Student: The target is a glycolipid-binding domain-containing protein from Actinomycetota.

Target sequence: MTTPLTAFPADGYTARWQTWDGDGDETVTLRWENEGWTALGEVTRERVSYVLRLTATWQVTQFLLFRDQDEPDLWLGTDGAGRWGEVNGAHRPDLDGCSVLDLGCTPFTNTLPIRRLTLDVGDGADITAAVVDVETLGVAPVKQRYEHLAPQRWRYSNLDSGFSTEIAVDEYGLVHDYPEEFRRV

Starting minibinder: RREYLSRIIRRGAGFADSEVAREVILRHLRKKFTAEEILEEAERLDPNDENSREFKEWLRENLGQ

The two are predicted to dock like this:
Amino acid sequence: MTTPLTAFPADGYTARWQTWDGDGDETVTLRWENEGWTALGEVTRERVSYVLRLTATWQVTQFLLFRDQDEPDLWLGTDGAGRWGEVNGAHRPDLDGCSVLDLGCTPFTNTLPIRRLTLDVGDGADITAAVVDVETLGVAPVKQRYEHLAPQRWRYSNLDSGFSTEIAVDEYGLVHDYPEEFRRV
Amino acid sequence: RREYLSRIIRRGAGFADSEVAREVILRHLRKKFTAEEILEEAERLDPNDENSREFKEWLRENLGQ
């Protein structure tokens, strides 16, 4: 039995995190527009800004990343059926089957599977995420597992690397504590 | 420089359903380009594409044309 996650207010929501060592921070602003959410993330340590377009059910449809460099951008889109493409319309078959997008420089994208999987406490699921490397602009599929351990605690595992950690979340499913990486402020 | 501007303008046209995304794109462009340069490049968008027409008009309104 699982308590439903709280719906974000339609007039907007802002969340802030600090890096564990205090050398950077992030602000994410959520806005409801055109039957979906837009998340704008500003990440100071990596000097990136990103935009995620999300459906009402938190499915990614478009992603845009700007870096503080001369040609500092990436655009990905998806048709919602697990097919992904770049700005020129070229299909990325290597990303077929990815269900979420993941940026290592922010805890915000961990909320995507948490809200989408709707797992009861005690359950887990394997997914494949399109993981973006903000230093190279490379995007690659990574196998991940999310386990719902308690109402506000999840275990995240990178099944390709073996990394695993427990994440505390708030009533929205936004990360509160991500040990050694981020804390909510 | 010109190729980068063209690429980002076309991406802006592709974000038809998000004013937040358009604002972010414009702020990013204004760090490197003048309003005149941005509007000149926007004139090269496909006039038969509805999203491109809408983005061009949005840029005109937001750049004080």
């Amino acid at each position: 039995m699982t308590t439903p996650l709280t719906a974000f207010p339609a007039d907007g929501y802002t969340a802030r995190w600090q890096t564990w060592d205090g050398d950077g921070d992030e602000t994410v602003t959520l806005r409801w527009e055109n039957e979906g959410w837009t998340a704008l993330g500003e990440v100071t340590r990596e000097r990136v800004s990103y935009v995620l377009r999300l459906t009402a059910t938190w499915q990614v449809t478009q992603f845009l990343l700007f870096r503080d460099q001369d040609e500092p951008d990436l655009w990905l889109g998806t048709d919602g059926a697990g097919r992904w493409g770049e700005v020129n319309g070229a299909h990325r078959p290597d990303l077929d089957g990815c269900s979420v997008l993941d940026l290592g420089c922010t805890p915000f994208t961990n909320t995507l599977p948490i809200r989408r999987l709707t797992l009861d406490v005690g359950d887990g699921a394997d997914i494949t995420a399109a993981v973006v490397d903000v230093e190279t602009l490379g995007v690659a599929p990574v196998k991940q597992r999310y386990e719902h351990l308690a109402p506000q605690r999840w275990r995240y595992s990178n099944l390709d690397s073996g990394f695993s950690t427990e994440i505390a979340v708030d009533e929205y499913g936004l990360v509160h504590d991500y040990p050694e990486e981020f804390r909510r402020v | 420089r010109r190729e980068y501007l063209s690429r980002i303008i076309r991406r802006g046209a592709g974000f038809a359903d998000s004013e937040v995304a358009r604002e972010v794109i414009l702020r990013h462009l204004r760090k490197k380009f003048t309003a005149e340069e941005i509007l000149e490049e926007a004139e090269r968008l496909d006039p038969n594409d509805e999203n491109s027409r809408e983005f061009k008009e949005w840029l005109r309104e937001n750049l004080g044309q």

All structures and changes in binding here are predictions, not measurements. What happens on swapping the binder's loop residue Ser18 to Arg?

Tutor: That variant is expected to be a much weaker binder than the starting design, our reference. Serine hydrogen-bonds to the target's Glu33 and Thr38 and rests against its Arg53. Arginine cannot be placed confidently, but may be too bulky here.

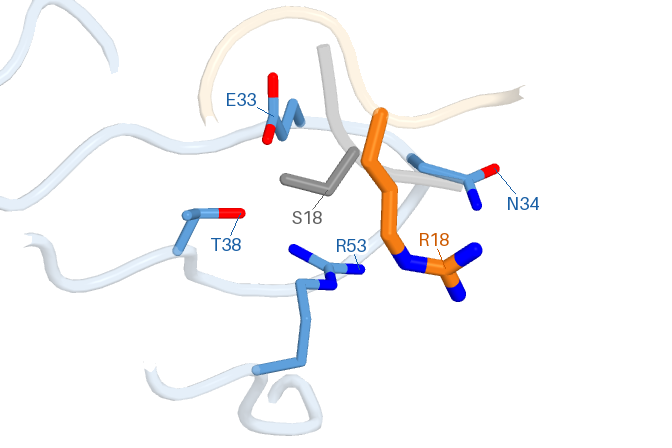
Ser18 to Arg, with the old side chain gray, the new one orange, and target Glu33, Thr38 and Arg53 blue. Throughout, dashed lines are the polar contacts of just the one model drawn; the text follows the consensus of the predictions, so the two can differ.

Student: And Asp17 to Asn, in the same loop?

Tutor: Expected binding is about the same, so the reference stays. Asparagine keeps the backbone hydrogen bond and packing with target Asn34 but loses the salt bridge to target Arg53, suggesting that this charge pair is dispensable.

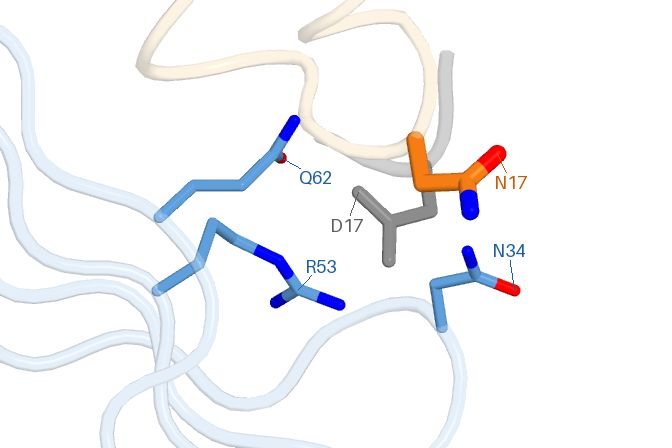
Asp17 to Asn, with target Asn34 and Arg53.

Student: What about Lys32 to Arg, in helix 2?

Tutor: A weaker binder is expected. Lysine only grazes target Gln69 and Pro72, while arginine lies against target Asp70. Binder Ile8 loses contact with target Phe66, but that also happens in the harmless Asn17 variant, so the cause is unclear.

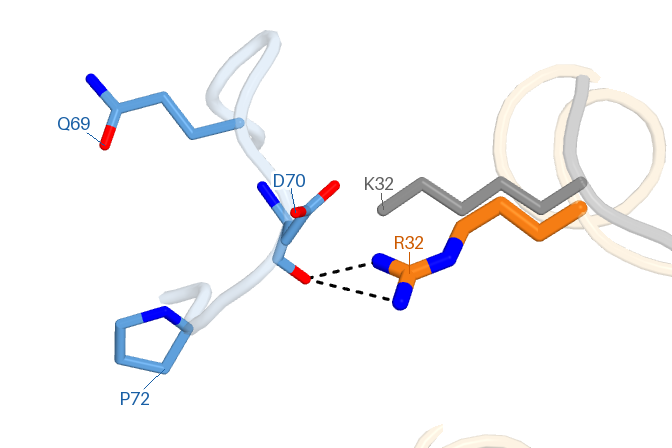
Lys32 to Arg, with target Gln69, Asp70 and Pro72.

Student: How does Ala21 to Leu fare, in that same helix?

Tutor: It is expected to bind more weakly. Alanine just brushes target Val51, whereas leucine presses against both Val51 and Leu64. However, binder Ile8 and Ile25 lose target Phe66, and binder Arg11 loses its salt bridge. The extra bulk may displace its neighbours.

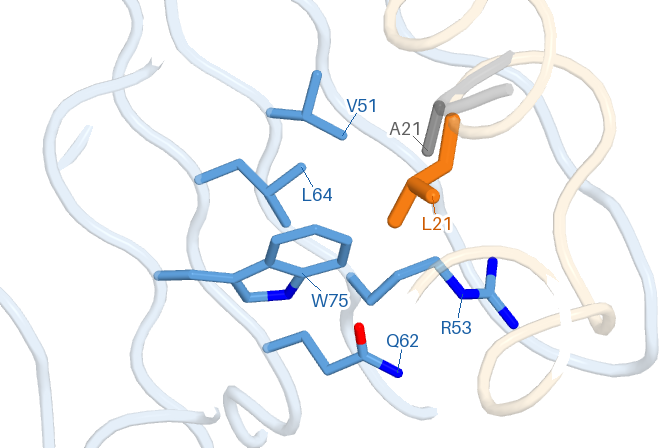
Ala21 to Leu, with target Val51 and Leu64.

Student: Back in the loop, what does Asp17 to Gln do?

Tutor: Predicted binding hardly changes, and aspartate stays. Glutamine gives up the bonds to target Asn34 and Arg53, only skimming Asn34. A new hydrogen bond from binder Ala16's backbone to target Gln62 may compensate.

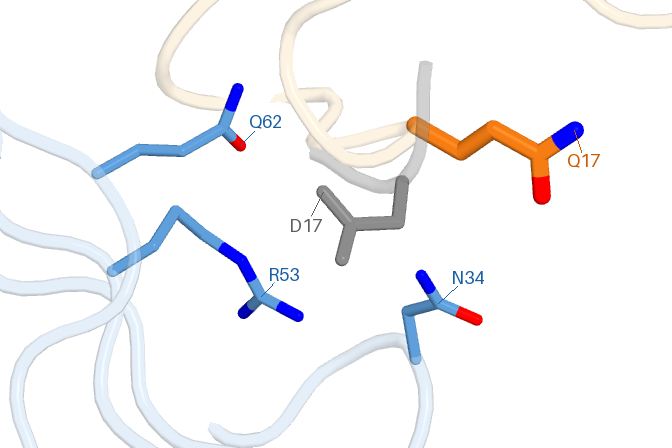
Asp17 to Gln, with target Asn34, Arg53 and Gln62.

Student: And Ile8 to Val, in helix 1?

Tutor: This variant is expected to be a weaker binder. Isoleucine reaches the ring of target Phe66, while valine makes only glancing contact with target Asp73 and Trp75. One carbon shorter, it probably fills the space less well.

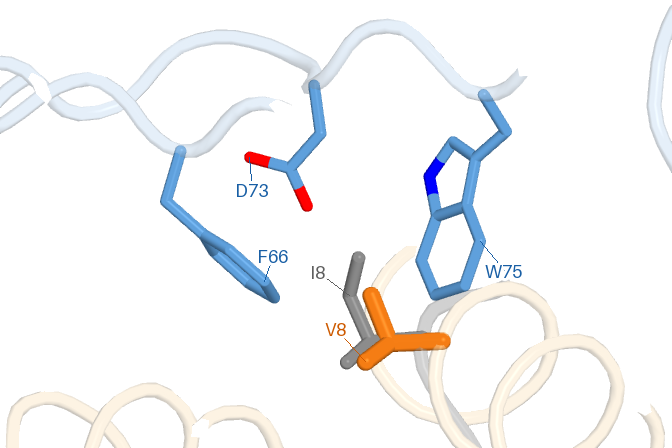
Ile8 to Val, with target Phe66, Asp73 and Trp75.

Student: What comes of Val20 to Asp, early in helix 2?

Tutor: Weaker binding is expected. Valine sits against target Arg31, Thr38 and Leu40. Aspartate forms a salt bridge with Arg31 but also approaches the target's negative Glu33. Repulsion and the cost of partly burying a charge plausibly outweigh the gain.

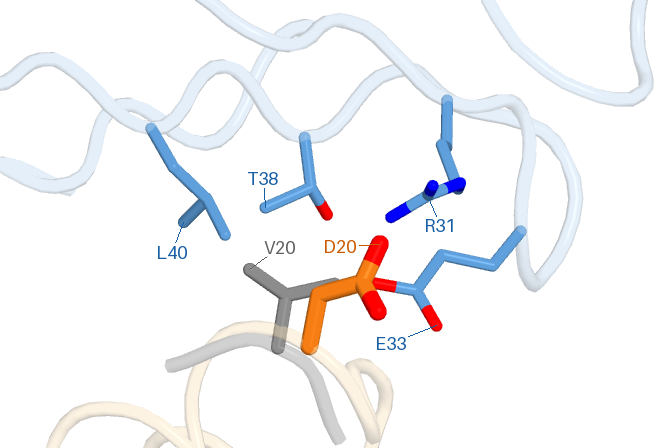
Val20 to Asp, with target Arg31, Glu33, Thr38 and Leu40.

Student: And its neighbour, Glu19 to Val?

Tutor: That is expected to be a weaker binder, so the starting design remains the reference. The backbone hydrogen bond to target Glu33 survives, while binder Arg11 loses its salt bridge to target Asp73. The local contacts offer no clear explanation.

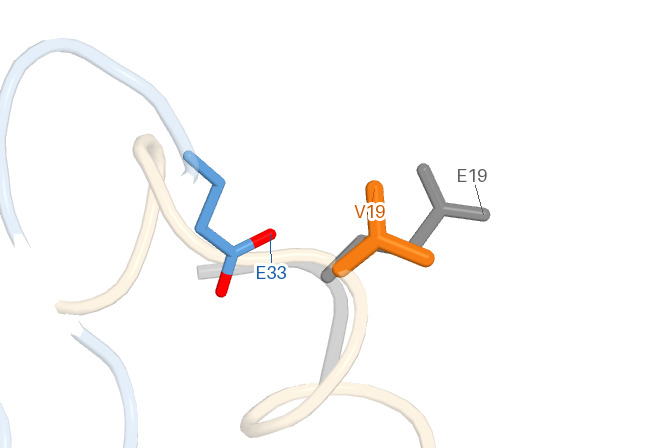
Glu19 to Val, with target Glu33.

Student: What about Arg11 to Asn, in helix 1?

Tutor: It is expected to be a much stronger binder, and becomes the reference. Asparagine stays against target Trp75 and Val87, trading the salt bridge with target Asp73 for a hydrogen bond to target Asn88. Binder Ile8 and Ile25 now reach Trp75 too, so the shorter side chain may let both helices settle around that ring.

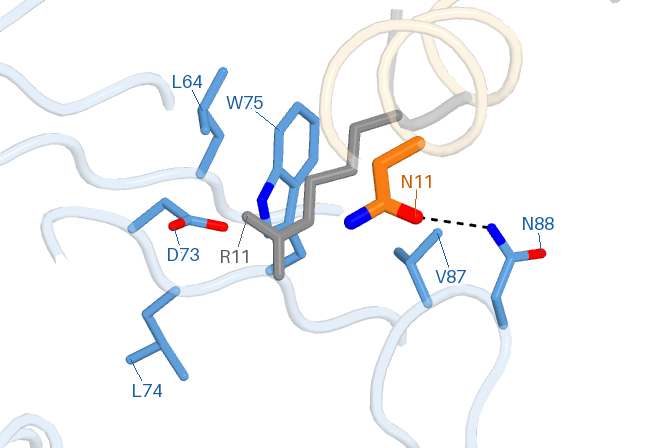
Arg11 to Asn, with target Asp73, Trp75, Val87 and Asn88.

Student: With Asn11 in place, how does Lys32 to Phe do?

Tutor: It is expected to bind about equally well, and is not carried forward. Lysine scarcely meets target Gln69, whereas the ring lies against Gln69 and Asp70. Extra contact with this polar target loop apparently adds little.

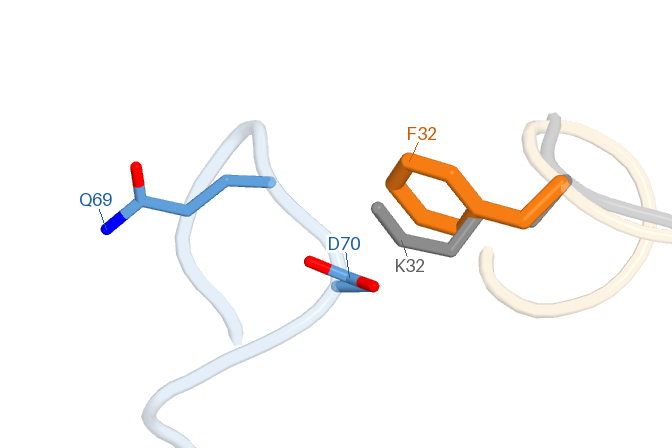
Lys32 to Phe, with target Gln69 and Asp70.

Student: And Phe15 to Gln, in helix 1?

Tutor: The expectation is a weaker binder. Phenylalanine nestles among target Arg53, Gln62, Leu64 and Trp75. Glutamine hydrogen-bonds to the first two but loses Trp75, and binder Asn11 and Gly14 lose their hydrogen bonds. The new polar contacts seem a poor substitute for aromatic packing.

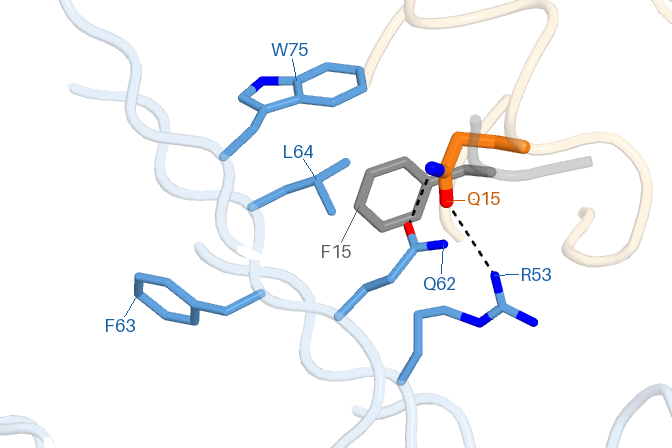
Phe15 to Gln, with target Arg53, Gln62, Leu64 and Trp75.

Student: What does His28 to Arg do, in helix 2?

Tutor: No real change in binding is expected, so histidine stays. Both residues lean on target Phe66. Arginine adds hydrogen bonds to the target backbone at Arg67 and Gln69, plus a salt bridge to Asp73. Binder Arg7 loses its own bridge to that aspartate, perhaps cancelling the benefit.

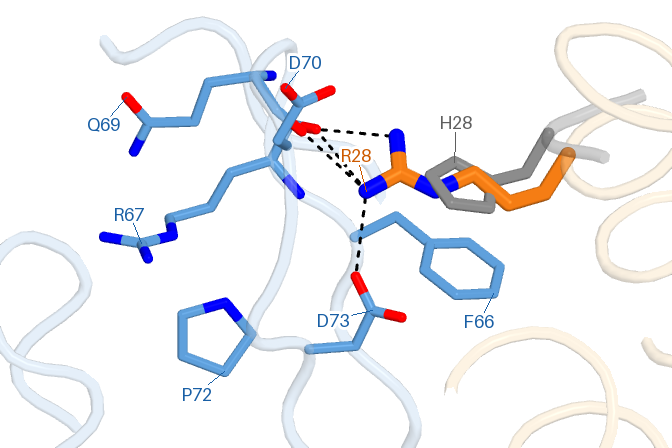
His28 to Arg, with target Phe66, Arg67, Gln69 and Asp73.

Student: And Ile25 to Leu, a turn earlier?

Tutor: This is expected to be a far weaker binder. Isoleucine spans target Leu64, Phe66 and Trp75, but leucine keeps only Phe66. Binder Ile8 also loses Trp75, and binder Asn11 its bond to target Asn88. With size unchanged, side-chain shape seems to matter.

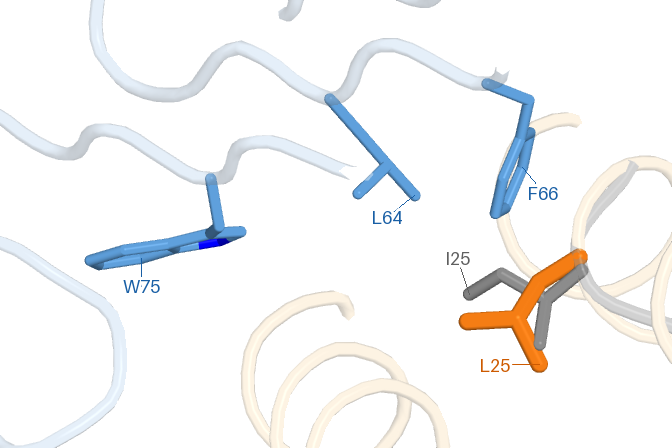
Ile25 to Leu, with target Leu64, Phe66 and Trp75.

Student: What about Ile25 to Tyr?

Tutor: Again, much weaker binding is expected, so isoleucine stays. Tyrosine also retains only target Phe66, with the same losses elsewhere. A large ring apparently cannot reproduce isoleucine's fit either.

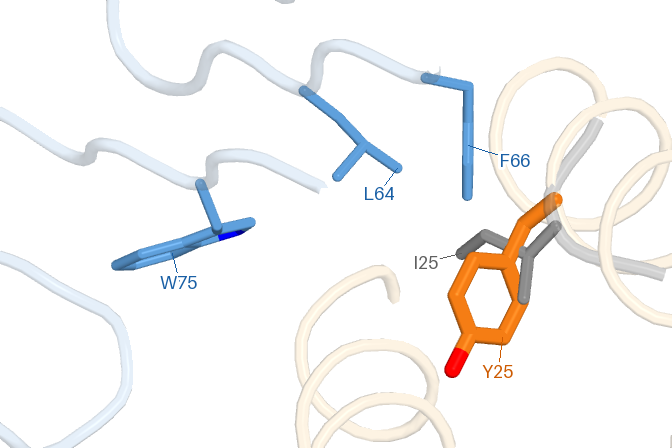
Ile25 to Tyr, with target Leu64, Phe66 and Trp75.

Student: And Gly14 to Ala, in helix 1?

Tutor: A stronger binder is expected, and this variant becomes the reference. Both residues hydrogen-bond to target Gln62 through the backbone, and the binder's loop even loses some contact, so the contacts don't explain the gain. Alanine may steady the helix, being less flexible than glycine.

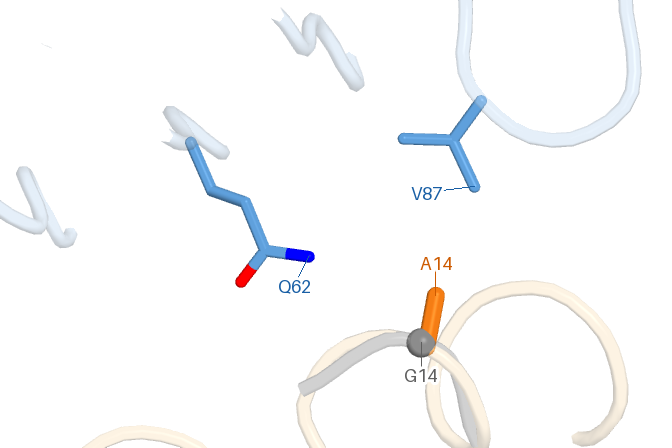
Gly14 to Ala, with target Gln62 and Val87.

Student: Which design comes out best overall?

Tutor: The one combining Arg11 to Asn and Gly14 to Ala. It is expected to be a much stronger binder than the start, and its interface is modelled with confidence.

Final sequence: RREYLSRIIRNGAAFADSEVAREVILRHLRKKFTAEEILEEAERLDPNDENSREFKEWLRENLGQ

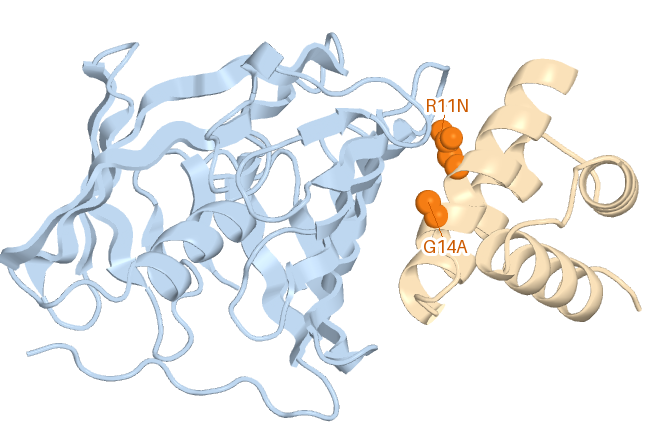
The final complex, with the target pale blue, the binder pale orange, and the binder's Asn11 and Ala14 side chains as orange spheres.

Student: So what does this target want from a binder?

Tutor: The predictions favor closely fitted hydrophobic side chains over the target's Leu64, Phe66 and Trp75: an aromatic ring at binder position 15 and isoleucines at 8 and 25. Around that core, they favor a binder with a short polar asparagine at 11, a small hydrogen-bonding serine at 18, glutamate at 19, nonpolar valine at 20, and alanines at 14 and 21.

Binder positions 17 and 28 tolerate the polar swaps tried, while 32 accepts phenylalanine but fares worse with arginine. The predictions argue against bulk at 18 or 21, negative charge at 20, a polar replacement at 15, and trimming or reshaping either core isoleucine.